Editing a helical minibinder against a Burkholderia helix-turn-helix protein

A lone cysteine, set in a loop beside a proline, marks the binding site on this helix-turn-helix domain-containing protein from Burkholderia multivorans. Neighbouring helices supply the rest of the site, which is largely nonpolar. Every structure and binding effect described here is a computer prediction, not a measurement.

Target sequence: MTDPNHDIVPTLRMFDGVMTGLAADEIERLRKRVAELEADAEAEARLTDEPSLTNPLTPYGMLVRALRIVSGTTLMDMAKALLTTPAKLSAMEFGRAPVTPEFAFDVAAYFDALGVPCTESALRAAARAQGGEKS

Starting binder, 71 residues: MSEERKRKIRKAIKKHREMKKKLKEKKKREVKEAKKEGNDELVAYIYRRFYETWYALNFIIEEKLEELEES

Computed backbone of the complex, before any changes:
């Protein structure tokens, strides 16, 4: 197996042989395949709970994830406790769905039950920052 | 603000500070293990996750300290 970090395609084509041309074609095909897999992985990251530069967490999302870390809970357990789905929670954390004050209260109560108290005002403030001013 | 409300806020600040201390200790252990394995990518990930969580806890603590000050 050749070194994947080293591009030998131009070198192979310079030799002008039929066998070297076939090897260069296969390397080009593999490079195209790698690029496709990298693009799929980036798209998959946007569909999962993994933030990126092109799909960052909102301030609310950053806060909730920190609270899950320190409380030792998971996205799935939180969804079950709040009678919703991981997809709906993720949408709120990435700013694809709004966070109502009523929902922020339920989230704060959830974390309070896990031993992380007095989070409601911080959660509401973080939610307002992503949604603009509230009336 | 009532004295009972102030007491609740002080207890919450103390609890969040305890969580910060535990987080720092956990980070130290995880970094030490990752360095022993020579896994620099894991070390970077542990630091990033630590600081993101640390800042979120600080945000809560600072908000509660401001609430006490305004009373």
């Amino acid at each position: 197996m050749t070194d994947p970090n080293h591009d030998i395609v131009p070198t192979l084509r310079m030799f002008d042989g039929v066998m070297t041309g076939l090897a260069a074609d296969e390397i080009e095909r593999l490079r195209k395949r790698v690029a496709e897999l990298e693009a799929d992985a980036e798209a998959e990251a946007r569909l999962t709970d993994e933030p990126s530069l092109t799909n960052p967490l909102t301030p609310y999302g950053m806060l909730v994830r920190a609270l899950r870390i320190v409380s030792g809970t998971t996205l799935m357990d939180m969804a079950k406790a709040l009678l919703t789905t991981p997809a709906k929670l993720s949408a709120m954390e990435f700013g694809r769905a709004p966070v109502t004050p009523e929902f922020a209260f339920d989230v704060a109560a959830y974390f309070d039950a896990l031993g992380v108290p007095c989070t409601e005002s911080a959660l509401r403030a973080a939610a307002r920052a992503q949604g603009g001013e509230k009336s | 603000m009532s004295e009972e409300r102030k007491r609740k806020i002080r207890k919450a600040i103390k609890k969040h500070r305890e969580m910060k201390k535990k987080l720092k200790e956990k980070k130290k252990r995880e970094v030490k293990e990752a360095k022993k394995e020579g896994n620099d990518e894991l070390v970077a990930y542990i630091y990033r996750r630590f600081y993101e969580t640390w800042y979120a806890l600080n945000f809560i603590i600072e908000e509660k300290l401001e609430e006490l000050e305004e009373s």

The binder's first helix runs past the target's Val116, Pro117 and Cys118 loop. Its second lies across the target helices bearing Leu63 to Val70 and Ser121 to Ala122. Each candidate is made from the best design so far, the incumbent, and compared with it. Edited residues always belong to the binder.

What comes of Lys64 to Leu? On the second helix, this lysine packs against the target's Cys118 and hydrogen-bonds to its Ser121.

Prediction: The candidate ranks better and becomes the incumbent. Leucine keeps the cysteine contact, and binder Ile60 gains one with target Ala122, although binder positions 63 and 64 both lose their hydrogen bonds to Ser121. Nonpolar packing beside the cysteine seems to outweigh those bonds.

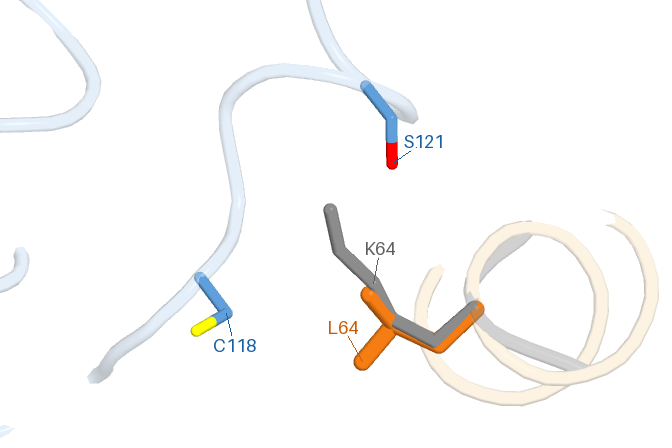
Lys64 to Leu beside Cys118 and Ser121, with the old side chain gray, the new one orange and target residues blue. Only one of the repeated predictions is pictured each time, with dashes for its possible hydrogen bonds; the discussion ignores those that don't recur across predictions.

How do His16 to Arg, Phe59 to Leu and Glu67 to Ser fare together? The histidine hydrogen-bonds to the backbone of target Pro117, the phenylalanine rests on target Leu63 and Ala122, and the glutamate grazes target Ser121.

Prediction: The trio ranks far lower, with no reliable binding arrangement. Losing the histidine's bond or the aromatic ring could be responsible, but the edits cannot be separated.

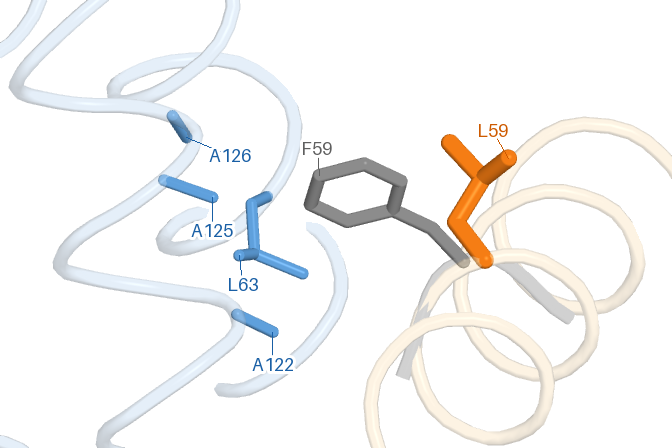
Phe59 to Leu near target Leu63, Ala122, Ala125 and Ala126.

Does Lys15 to Arg change the ranking? This first-helix lysine lies against the target's Pro117.

Prediction: It ranks about the same, so lysine stays. Arginine keeps the proline contact and adds a hydrogen bond to the backbone of target Gly115. At an exposed edge, that bond may merely replace one to water.

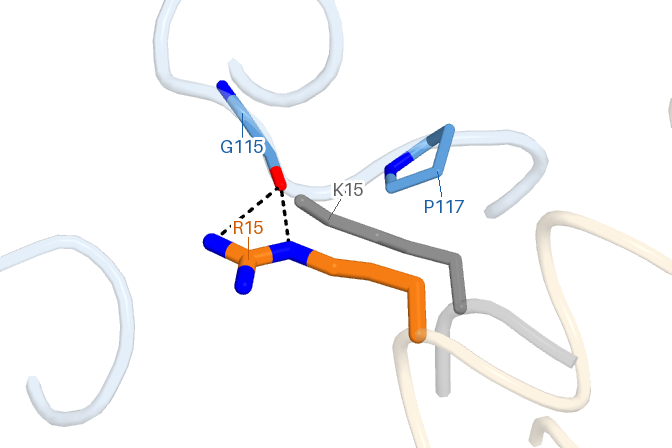
Lys15 to Arg with target Gly115 and Pro117.

What follows from Leu42 to Ile with Leu64 to Arg? Leu42 has no consistent partner on the target, while Leu64 packs against its Cys118.

Prediction: This pair ranks far worse. Ile42 also stays clear, and Arg64 only brushes target Cys118 and Ser121. The binder shifts, its Glu63 regaining the bond to Ser121 and its Ile60 leaving target Ala122. The charged replacement for Leu64 is the likelier cause, though it is not isolated.

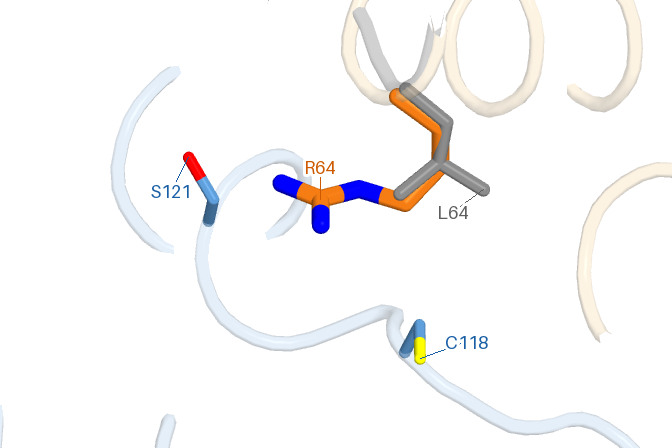
Leu64 to Arg with target Cys118 and Ser121.

Where does Glu63 to Tyr rank? The binder's glutamate leans on the target's Ala122.

Prediction: Lower than the incumbent. Tyrosine lies on target Ser121 and Ala125 instead, the binder moves, and its Ile60 loses Ala122 as well. The ring may push the second helix off that small residue.

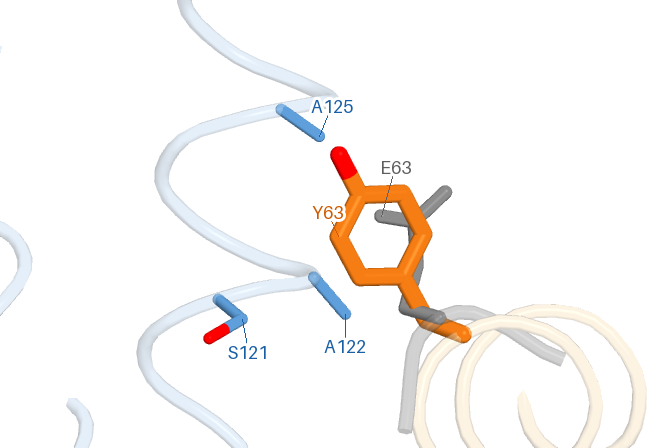
Glu63 to Tyr with target Ser121, Ala122 and Ala125.

What does Ala12 to Ile do? This first-helix alanine sits against the target's Pro117 and Cys118.

Prediction: The single edit ranks far worse and leaves no dependable model of the complex. There is probably too little room for a branched side chain where the helix meets the loop.

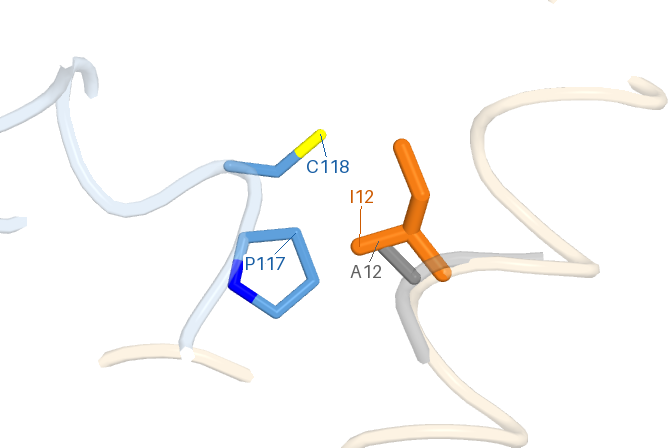
Ala12 to Ile beside target Pro117 and Cys118.

How does the binder respond to Tyr45 to Ala, Thr53 to Met and Ile60 to Phe? Tyr45 makes no lasting target contact, Thr53 touches target Ala66, and Ile60 nestles among target Leu63, Leu67 and Ala122.

Prediction: It ranks far lower, and its placement becomes uncertain. Larger residues at 53 and 60 may overcrowd the interface, though removing the tyrosine could also unsettle the binder's fold.

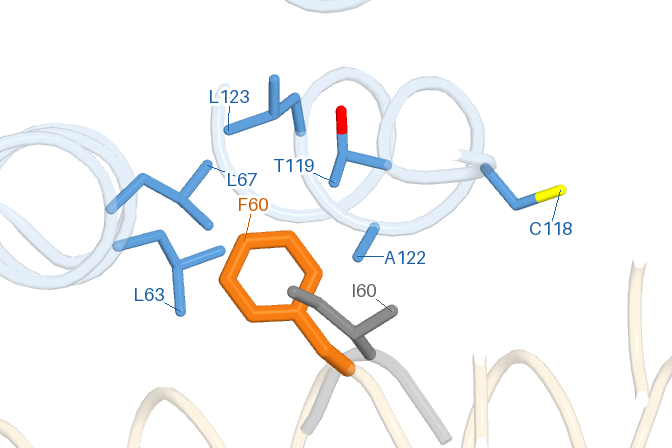
Ile60 to Phe among target Leu63, Leu67, Cys118, Thr119, Ala122 and Leu123.

What about Lys15 to Ser with Phe59 to Leu? The lysine covers target Pro117, and the phenylalanine spans target Leu63 and Ala122.

Prediction: Together they rank far worse. Serine scarcely reaches the proline, and Leu59 has no steady hold on the target. Binder Glu63 picks up target Ser121, while binder Ile60 loses Ala122. Both replacements look too short, and their shares of the loss are unknown.

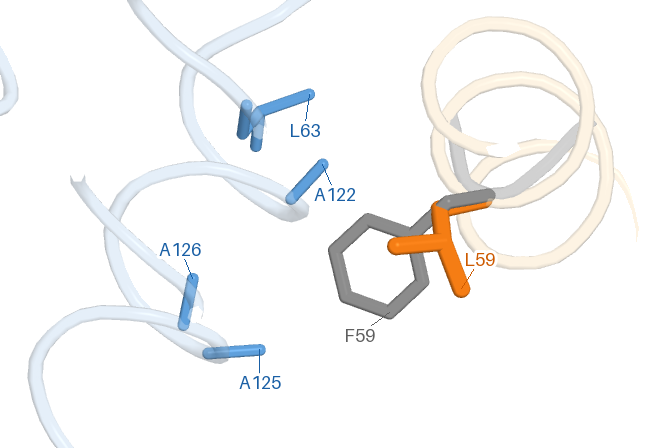
Phe59 to Leu with target Leu63, Ala122, Ala125 and Ala126.

Does Glu37 to Lys matter? This first-helix glutamate has no regular contact with the target.

Prediction: The ranking is essentially unchanged, and the incumbent stays. Lysine finds no partner either, which probably explains why reversing the charge matters so little.

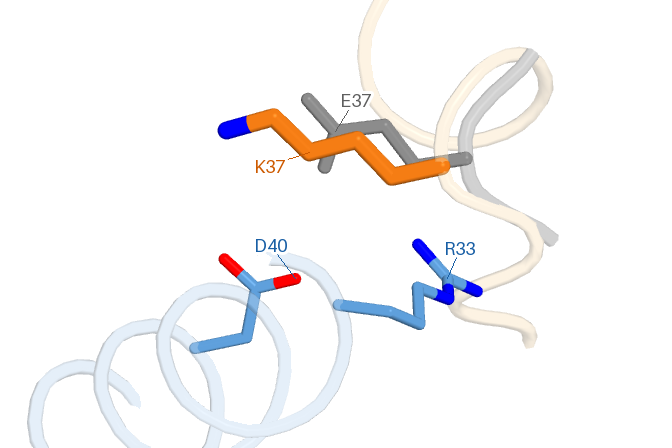
Glu37 to Lys with target Arg33 and Asp40.

What results from Glu37 to Arg, Thr53 to Ile and Ile60 to Ser? Glu37 is off the interface, Thr53 meets target Ala66, and Ile60 contacts target Leu63, Leu67 and Ala122.

Prediction: The candidate ranks far lower. Arg37 remains unengaged and Ile53 adds target Ile69, but Ser60 hardly touches the isoleucine's former partners. The binder slides, bringing its Arg5 and Ile9 onto target Cys118 and its Met19 onto Ile69, while its Ala12, Lys15 and His16 lose contacts with the loop. A small polar residue in the nonpolar pocket is a plausible cause.

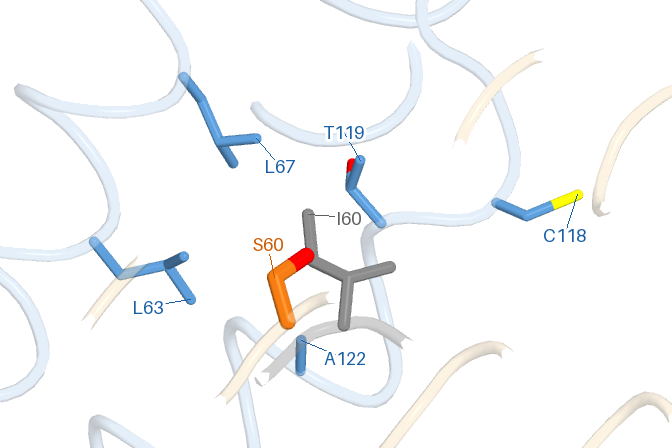
Ile60 to Ser among target Leu63, Leu67, Cys118, Thr119 and Ala122.

How do Ile9 to Lys, Met19 to Leu and Ala56 to Met compare? Ile9 has no stable target contact, Met19 lies on target Val70 and Val116, and Ala56 touches target Leu63.

Prediction: They rank higher, and all three are carried forward. Lys9 stays off the target, Leu19 keeps both valines, and Met56 stretches across target Met62, Leu63 and Ala66. That broader nonpolar coverage may explain the gain, although no edit is tested alone.

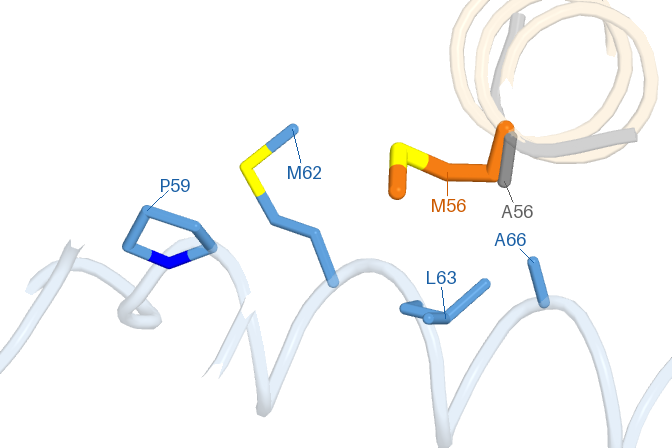
Ala56 to Met with target Pro59, Met62, Leu63 and Ala66.

What happens with His16 to Phe, Leu19 to Met and Leu64 to Lys? His16 bonds to the backbone of target Pro117, Leu19 contacts target Val70 and Val116, and Leu64 meets target Cys118.

Prediction: This combination ranks far worse. Phe16 packs on Val116 but cannot make the histidine's bond. Met19 keeps both valines, and Lys64 hydrogen-bonds to target Ser121 and the Cys118 backbone. In the shifted complex, binder Glu63 takes over a Ser121 bond from binder Glu67, and binder Ala12 leaves Pro117. The new polar contacts apparently cannot replace what the histidine and leucines provide.

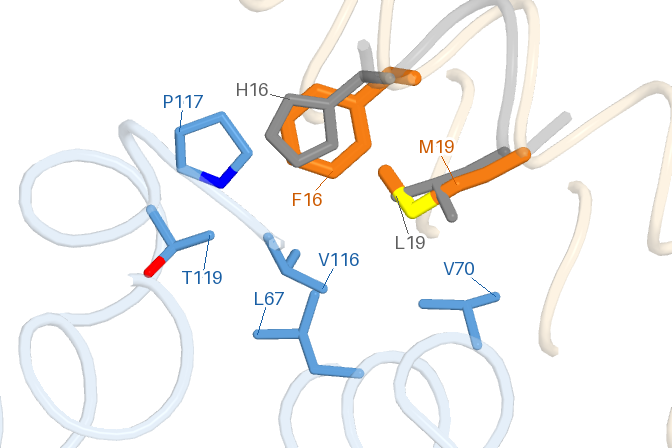
His16 to Phe and Leu19 to Met with target Leu67, Val70, Val116, Pro117 and Thr119.

Where do Arg49 to Pro and Met56 to Ala leave the design? Arg49 rests on target Ile69, and Met56 covers target Met62, Leu63 and Ala66.

Prediction: It ranks worse. The binder repositions, Pro49 loses the target, and Ala56 retains only Leu63. Reduced packing and proline's tendency to disrupt a helix could both contribute.

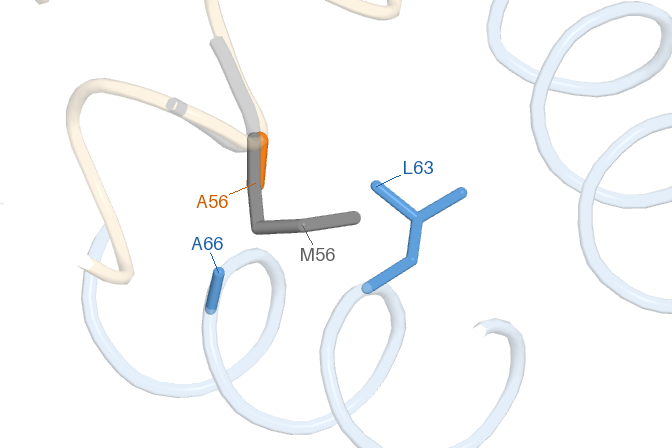
Met56 to Ala with target Leu63 and Ala66.

What is the effect of Leu23 to Val? This first-helix leucine only skims the target's Ile69.

Prediction: The edit ranks lower. Valine just skims target Val70 instead, so the contacts offer little explanation. Its weaker preference for helices may play a part.

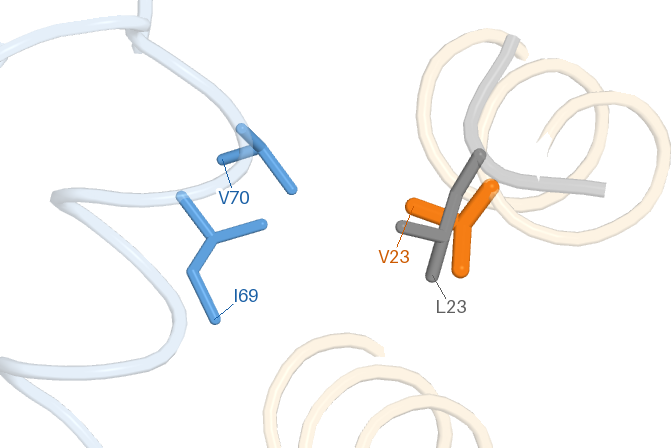
Leu23 to Val near target Ile69 and Val70.

How do Arg49 to Glu and Ile60 to Val turn out? Arg49 lies against target Ile69, and Ile60 against target Leu63, Leu67 and Ala122.

Prediction: The pair ranks better and becomes the incumbent. Glu49 still packs on Ile69, while Val60 keeps only Ala122. The contacts do not account for the gain. Valine may ease a tight fit while staying nonpolar, or the charge reversal may help.

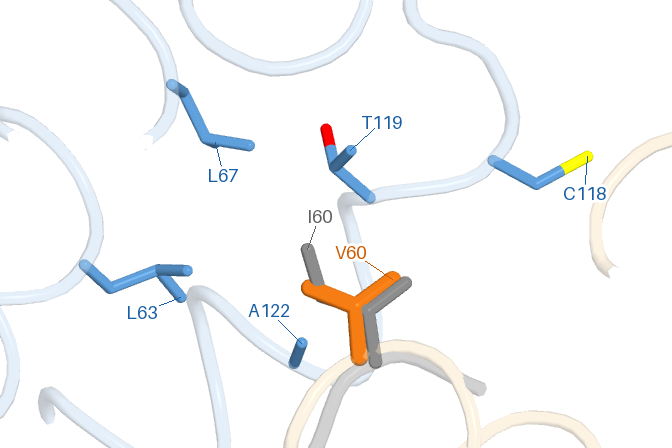
Ile60 to Val among target Leu63, Leu67, Cys118, Thr119 and Ala122.

What do Leu57 to Lys and Phe59 to Trp bring? Leu57 packs against target Val70, and Phe59 against target Leu63 and Ala122.

Prediction: They rank far lower, and no trustworthy complex emerges. Burying a charge beside the valine could be costly, as could fitting in a larger ring.

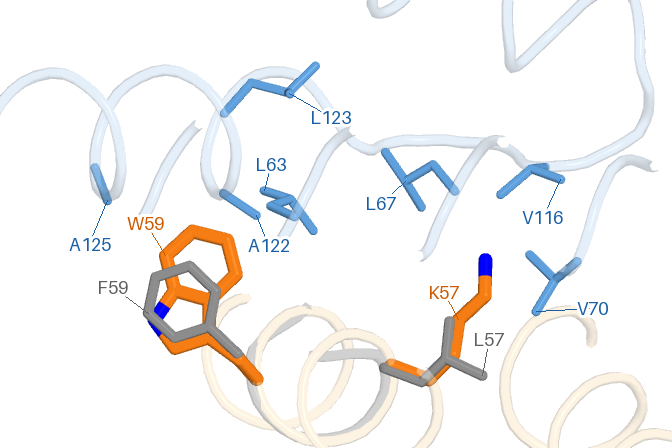
Leu57 to Lys and Phe59 to Trp with target Leu63, Leu67, Val70, Val116, Ala122, Leu123 and Ala125.

How does Leu23 to Trp with Met56 to Tyr rank? Leu23 lightly brushes target Ile69 and Val70, while Met56 spans target Met62, Leu63 and Ala66.

Prediction: Far worse than the incumbent. Trp23 packs on Ile69 and Val70, and Tyr56 trades Ala66 for target Pro59. Binder Glu52 gains target Met62, and binder Phe59 gains target Ala125. These added contacts leave the drop unexplained, though rigid rings may fit less comfortably than the side chains they replace.

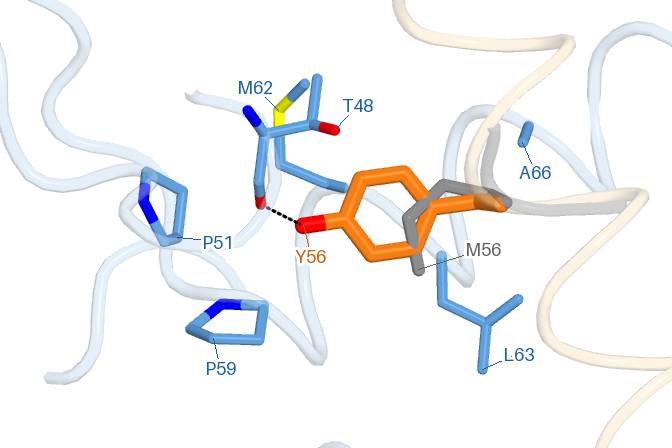
Met56 to Tyr with target Thr48, Pro51, Pro59, Met62, Leu63 and Ala66.

The best design overall carries Ile9 to Lys, Met19 to Leu, Arg49 to Glu, Ala56 to Met, Ile60 to Val and Lys64 to Leu. It ranks far better than the start, and its interface is predicted with confidence.

Final sequence: MSEERKRKKRKAIKKHRELKKKLKEKKKREVKEAKKEGNDELVAYIYREFYETWYMLNFVIEELLEELEES

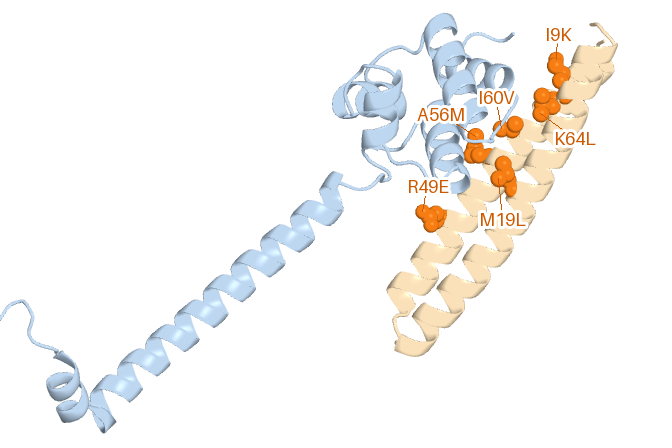
The final complex, with the target pale blue, the binder pale orange and side chains that differ from the start as orange spheres.

The predictions favor a binder that meets this target with well-fitted nonpolar side chains. At the target's Pro117 and Cys118 loop, single edits support a small alanine at binder position 12, lysine or arginine at 15, and leucine over lysine at 64. They also support keeping binder Leu23 and Glu63. The best design retains His16, bonded to the loop's backbone, and Glu67, bonded to target Ser121.

Along the target's helices the evidence comes from combined edits and is less certain. It favors binder Leu19 and Leu57 against Val70, a modest Thr53 against Ala66, a flexible Met56 over Met62, Leu63 and Ala66, Phe59 across Leu63 and Ala122, and a compact Val60 against Ala122. The predictions discourage extra bulk at binder positions 12 and 63 and, more tentatively, large rings at 56 or 60, polar residues at 57 or 60, and replacing His16 or Phe59. Extra hydrogen bonds or contacts are not in themselves enough to make a design rank higher.